The binder covers a stretch of β-strands and nearby loops on uS17, a protein of the bacterial small ribosomal subunit. This surface combines a patch of histidine and tyrosine rings with several lysines and arginines. The binder is a helical miniprotein of 70 residues. All structures and binding outcomes here come from computation, with nothing measured at the bench.

Target sequence: MAKTLTGIVTSDVADKTITVTVTSRETHPIYGKQYTVNRKYAAHDEANMAKIGDKVTISECRPISKRKTFTLDAIVEKSRGSIELKDEVLAVEA

Starting binder: SPYLMDAAYRLIGMLRAYLEDVDSPRLRRRLRRIVRRFEAADDDPDVSDRVLRRIRREAMRLFDEVIAAQ

Here is the predicted structure of the unmutated complex.
Amino acid sequence: MAKTLTGIVTSDVADKTITVTVTSRETHPIYGKQYTVNRKYAAHDEANMAKIGDKVTISECRPISKRKTFTLDAIVEKSRGSIELKDEVLAVEA
Amino acid sequence: SPYLMDAAYRLIGMLRAYLEDVDSPRLRRRLRRIVRRFEAADDDPDVSDRVLRRIRREAMRLFDEVIAAQ
Repeated sequence: MAKTLTGIVTSDVADKTITVTVTSRETHPIYGKQYTVNRKYAAHDEANMAKIGDKVTISECRPISKRKTFTLDAIVEKSRGSIELKDEVLAVEA
Repeated sequence: SPYLMDAAYRLIGMLRAYLEDVDSPRLRRRLRRIVRRFEAADDDPDVSDRVLRRIRREAMRLFDEVIAAQ
């Protein structure tokens, strides 16, 4: 029962830890206007593969620490100007 | 608490959206103060629920004023 989220890496300063901002749109149940929610999640990145600006998927796991309850699942899209990543072949070229 | 953090994220999103239609520097200044407090609380792993409940209460009061100003 693993929750999977997609977002943009907004911090990669800490070793093996990224901050992922997940953007969603919600509608007020009474007043009806749509609004944007930008929620931050801390995720484990064992190989330090994700960089600020990357689009990633993260999956819920047992808490690694107080704040870190997600782990990096995949890099969907690298930020502009960085190393271009190919699907599942990444581990071979490390 | 994750529940209180979720509520705060939603209230800030709602405030930003609804303030777009309201020409009030005073209400925008109040939102900036609330956001500053929330960002500090979000960065603190030891933040208490008392602090988060206070931020939520202030954001809810501001939201009522924003709705009334529309």

Along the binder's first helix, D6, R10 and D21 form salt bridges with target R39, E26 and K33, respectively, while Y9, M14, A17 and Y18 supply packing. Binder D42, P45 and D46 meet the target loop carrying K66 and R67, and binder F63 and I67 reach the ring patch from the third helix. Each round edits the running best, initially this design.

Round 1. Does binding survive M14I with Y18S intact?

Prediction: No, it weakens. In the running best, binder M14 rests on target H28 and Y35, while binder Y18 lies against target Y31 and K33 and hydrogen-bonds to the K33 backbone. The variant cannot be placed reliably, and either edit could be responsible.

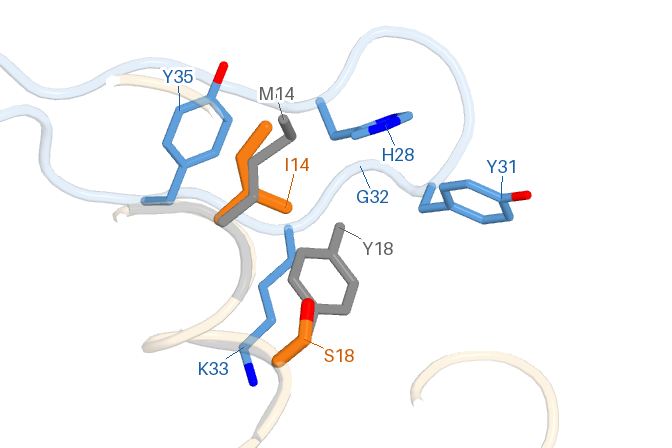
M14I and Y18S overlaid on the earlier pose, with old side chains gray, new ones orange, and target residues including H28, Y31, K33 and Y35 blue. Here and below, any dashes link polar atoms that lie close in one sampled model; the discussion ignores those that don't recur across predictions.

Round 2. Should M14H go into affinity maturation?

Prediction: No; it seems to undermine binding. Methionine fits against target H28 and Y35, whereas histidine leaves the binder's placement uncertain. A rigid, polar ring may be a poor substitute for a flexible, nonpolar chain.

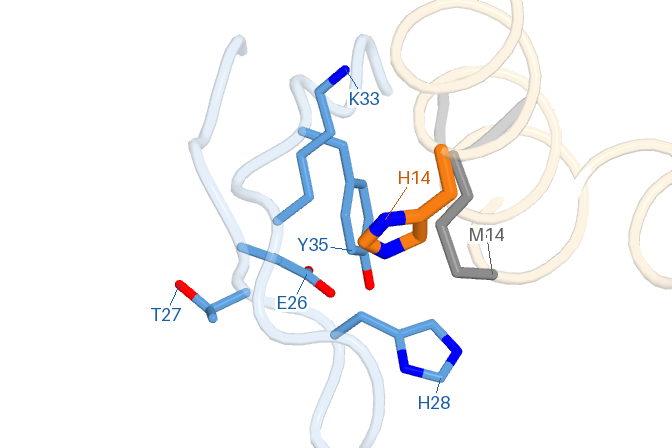
M14H overlaid on the earlier pose near target H28 and Y35.

Round 3. Does Y9K leave binding increased, decreased or unchanged?

Prediction: Decreased. Binder Y9 lies against target N38 and R39, and no dependable arrangement emerges with lysine. Losing the ring and adding positive charge beside an arginine could both contribute.

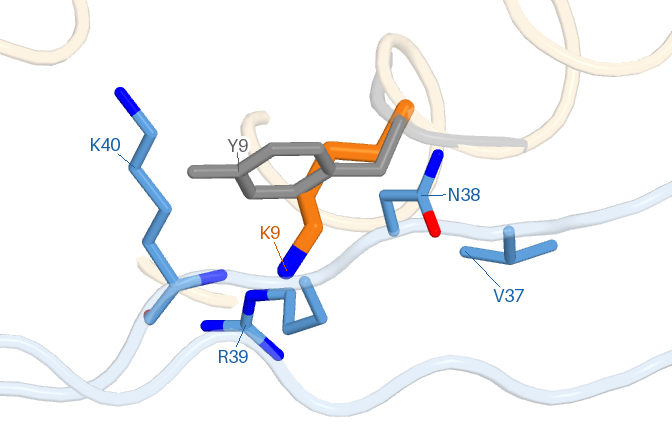
Y9K overlaid on the earlier pose near target N38, R39 and K40.

Round 4. Does Y18D with D42E represent an improvement in binding?

Prediction: No; binding is neither better nor worse. Binder D18 only grazes target Y31 and K33, where tyrosine packed, and binder F63 loses Y31. On the second helix, E42 keeps the backbone hydrogen bond to target R67 and adds packing and a salt bridge with target K40. A gain may offset a loss, and neither edit is carried forward here.

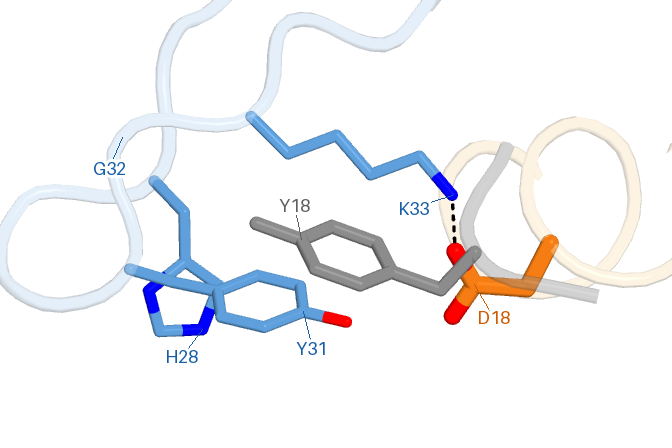
Y18D beside target H28, Y31 and K33.

Round 5. Does binding come through Y9W intact?

Prediction: No, it weakens. Tyrosine's packing against target N38 and R39 gives way to an uncertain placement. An aromatic ring alone seems insufficient, so tyrosine's size or hydroxyl may matter.

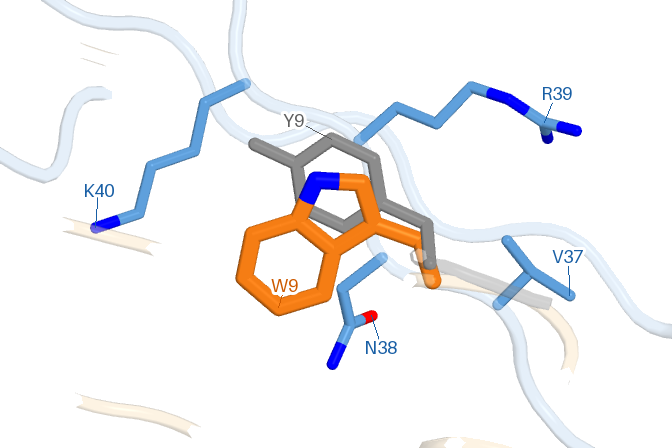
Y9W beside target N38, R39 and K40.

Round 6. Is M14R one to take into affinity maturation?

Prediction: No; it appears to weaken binding. Arginine is long and flexible, but yields no reliable complex to compare with methionine's fit against target H28 and Y35. Its charge may suit this ring patch poorly.

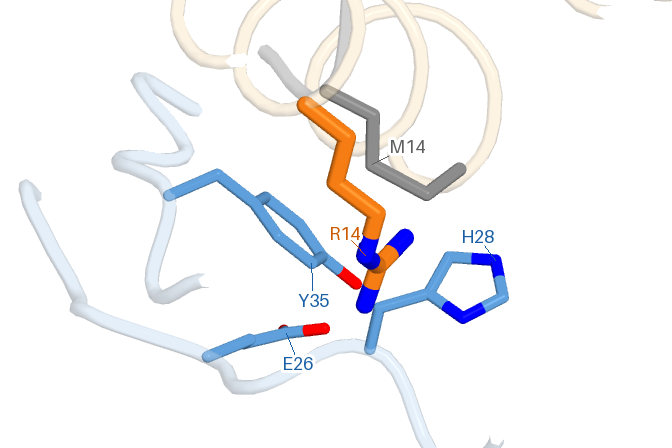
M14R overlaid on the earlier pose near target E26, H28 and Y35.

Round 7. Is binding increased, decreased or unchanged by I67Y?

Prediction: Essentially unchanged. Both side chains lean on target Y31. Meanwhile, binder Y18 loses its packing with Y31 and its bond to the target K33 backbone, and binder F63 loses target H28. The larger residue brings no evident net benefit and is not kept.

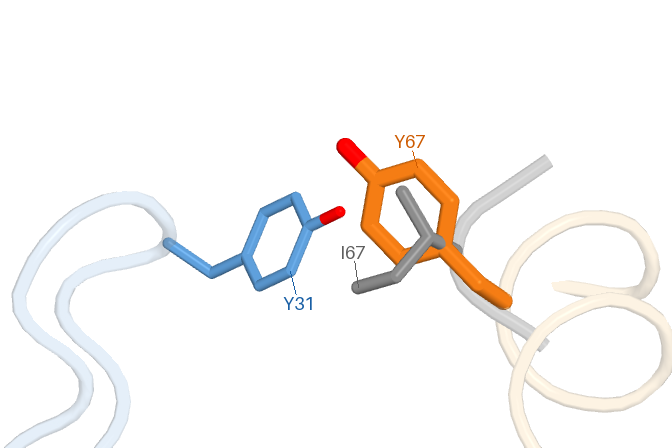
I67Y beside target Y31.

Round 8. Does R10W improve binding to the target?

Prediction: No, it is a regression. Binder R10 lies against target E26 and Y35 and pairs with the charge of E26. The variant has no trustworthy placement, plausibly because tryptophan cannot supply that salt bridge.

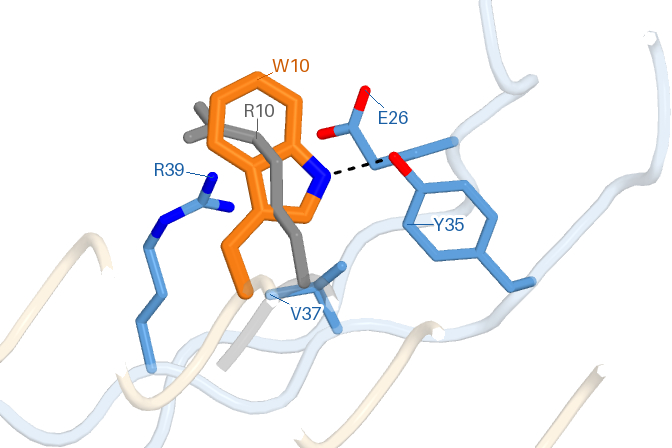
R10W among target E26, Y35, V37 and R39.

Round 9. Does binding survive Y9W together with A17I?

Prediction: It weakens. Binder Y9 sits against target N38 and R39, and binder A17 touches target Y35 and makes a backbone hydrogen bond to target K33. The variant's contacts are uncertain. Since Y9W already fares worse alone, the effect of A17I remains unknown.

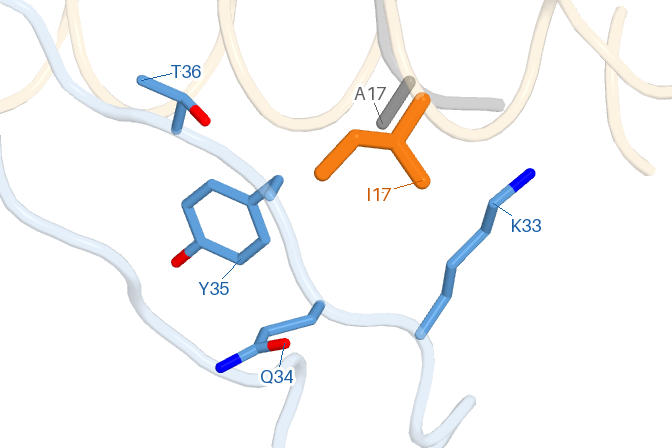
A17I overlaid on the earlier pose near target K33 and Y35.

Round 10. Should affinity maturation include Y18A?

Prediction: No; it seems to impair binding. Alanine removes the ring that meets target Y31 and K33 and the hydroxyl that bonds to the K33 backbone, and no clear pose remains. The ring probably helps, which suggests that D42E compensates for its loss in round 4.

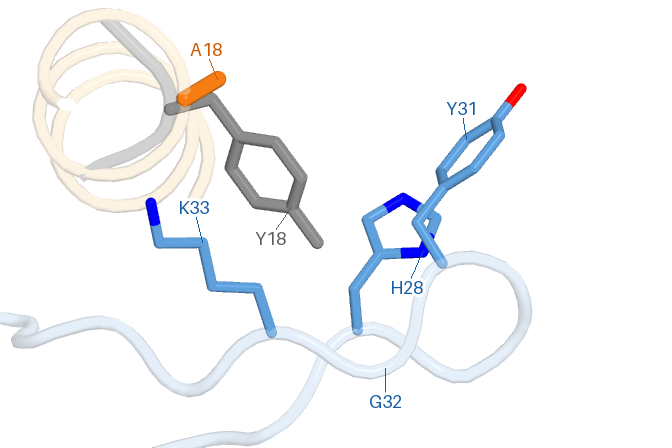
Y18A overlaid on the earlier pose near target Y31 and K33.

Round 11. With P45E and I67L, is binding increased, decreased or unchanged?

Prediction: Increased. In the binder's loop, E45 retains proline's backbone hydrogen bond to target K66 and packing with R67, and adds a hydrogen bond to target S65 and packing with K66. An acidic side chain plausibly suits this basic loop. Binder L67 meets target Y31 as isoleucine does, while binder Y18 loses its bond to the target K33 backbone. Neither edit can be credited alone, and both enter the running best.

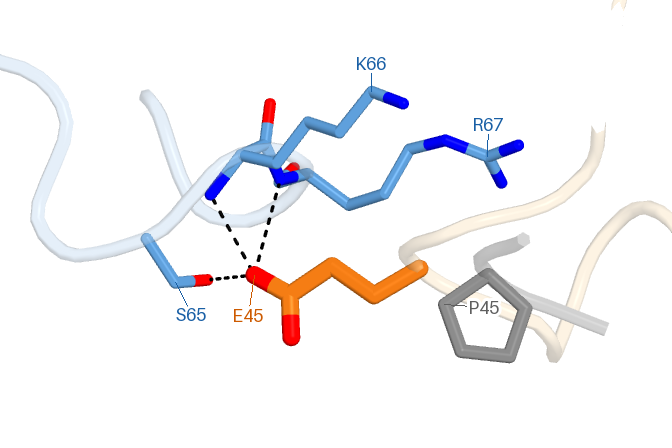
P45E beside target S65, K66 and R67.

Round 12. Does D42E on its own represent an improvement in binding?

Prediction: Yes, an improvement. In the running best, binder D42 makes a backbone hydrogen bond and a salt bridge with target R67. Glutamate trades these for a salt bridge with target K40, perhaps because its extra methylene brings the lysine within reach. The edit is carried forward.

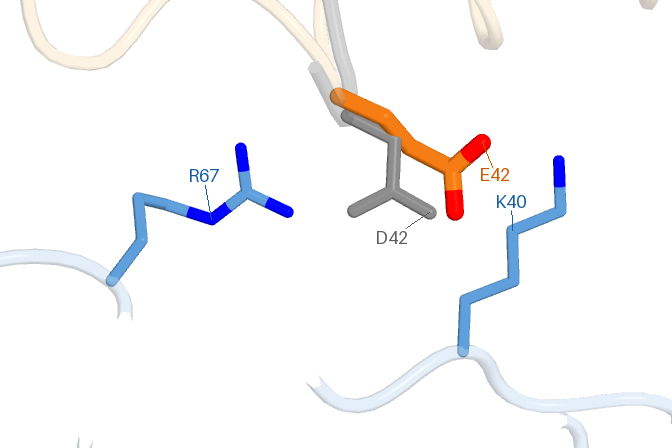
D42E with target K40 and R67.

Round 13. Does binding survive Y18F intact?

Prediction: Yes, and it improves. Binder Y18, which again bonds to the target K33 backbone in the running best, gives up its hydroxyl. Phenylalanine keeps the packing with target Y31 and K33 and adds H28, although binder A17 also loses its backbone bond to K33. Ring packing seems to matter more here than these hydrogen bonds. Y18F joins the running best.

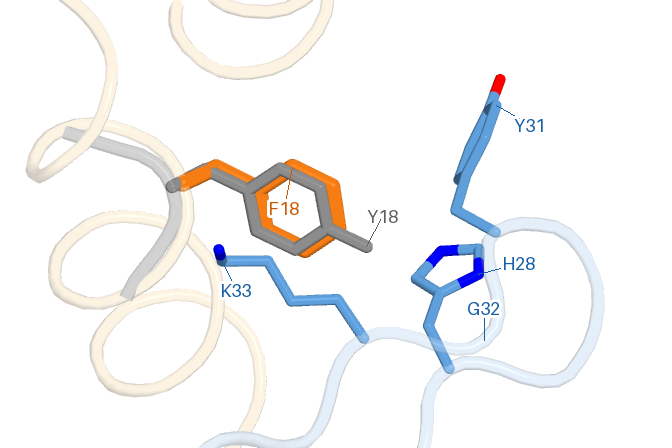
Y18F among target H28, Y31 and K33.

Round 14. Should F63Y go into affinity maturation?

Prediction: No; it seems to undermine binding. Binder F63 rests against target H28, whereas tyrosine hydrogen-bonds to it, and binder A17 gains packing with target K33. Nonpolar contact with the histidine may be worth more than the new bond, and F63 stays.

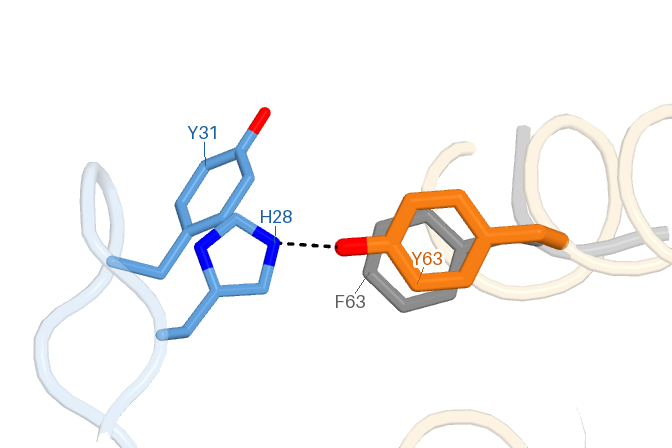
F63Y beside target H28 and Y31.

Round 15. Does E42A increase binding, decrease it or leave it unchanged?

Prediction: It decreases binding. By now, binder E42 only brushes target K40 and R67, and alanine makes no lasting contact. So small a change in contacts does not explain the result, though longer-range attraction to these basic residues might. E42 stays.

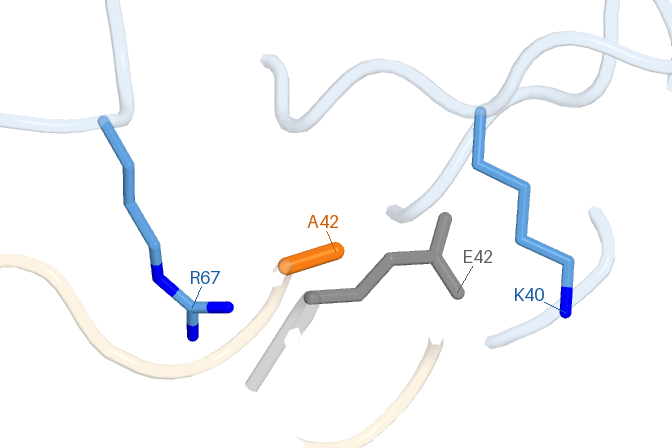
E42A near target K40 and R67.

Round 16. Is Y9Q with E39Q an improvement in binding?

Prediction: No, a regression. Binder Y9 lies against target N38 and R39 and now hydrogen-bonds to the K40 backbone, while glutamine retains only the R39 contact. Binder position 39, on the second helix, has no stable target contact before or after. The contacts point to Y9Q, but the paired edits leave that unproven, and neither is kept.

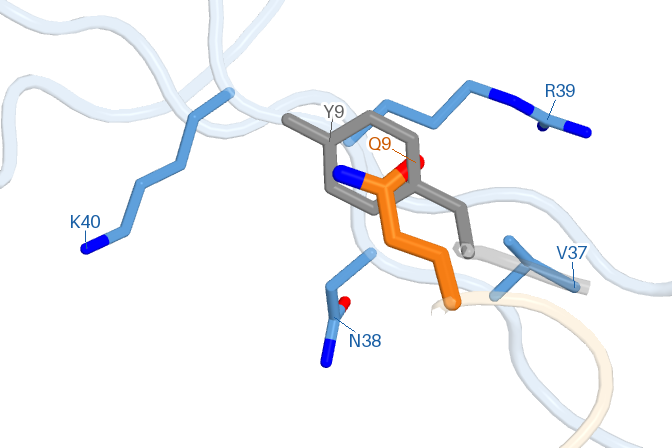
Y9Q beside target N38, R39 and K40.

The best design overall comes from round 13 and carries Y18F, D42E, P45E and I67L. It is predicted to bind far better than the starting binder, with a confidently modelled interface.

Final binder: SPYLMDAAYRLIGMLRAFLEDVDSPRLRRRLRRIVRRFEAAEDDEDVSDRVLRRIRREAMRLFDEVLAAQ

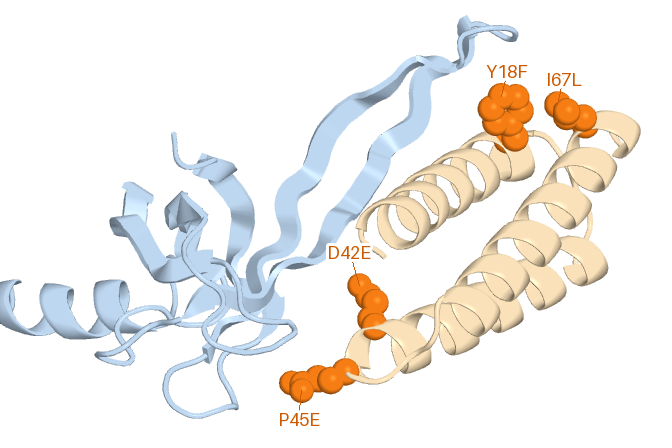
The final complex, with the target pale blue, the binder pale orange, and the side chains changed by Y18F, D42E, P45E and I67L as orange spheres.

For this target, the predictions favor nonpolar packing over the H28, Y31 and Y35 rings, supplied by binder M14, A17, F18, F63 and L67, along with tyrosine at binder position 9 against target N38 and R39. Around that packing they favor complementary charges: binder D6, R10 and D21 opposite target R39, E26 and K33, glutamate at binder position 42 near target K40, and an acidic binder loop of D44, E45 and D46 along target K66 and R67.

The predictions argue against histidine or arginine at binder position 14, lysine or tryptophan at 9, tryptophan at 10, and alanine at 18 or 42. At both 18 and 63 they favor phenylalanine over tyrosine, even though tyrosine offers a hydrogen bond.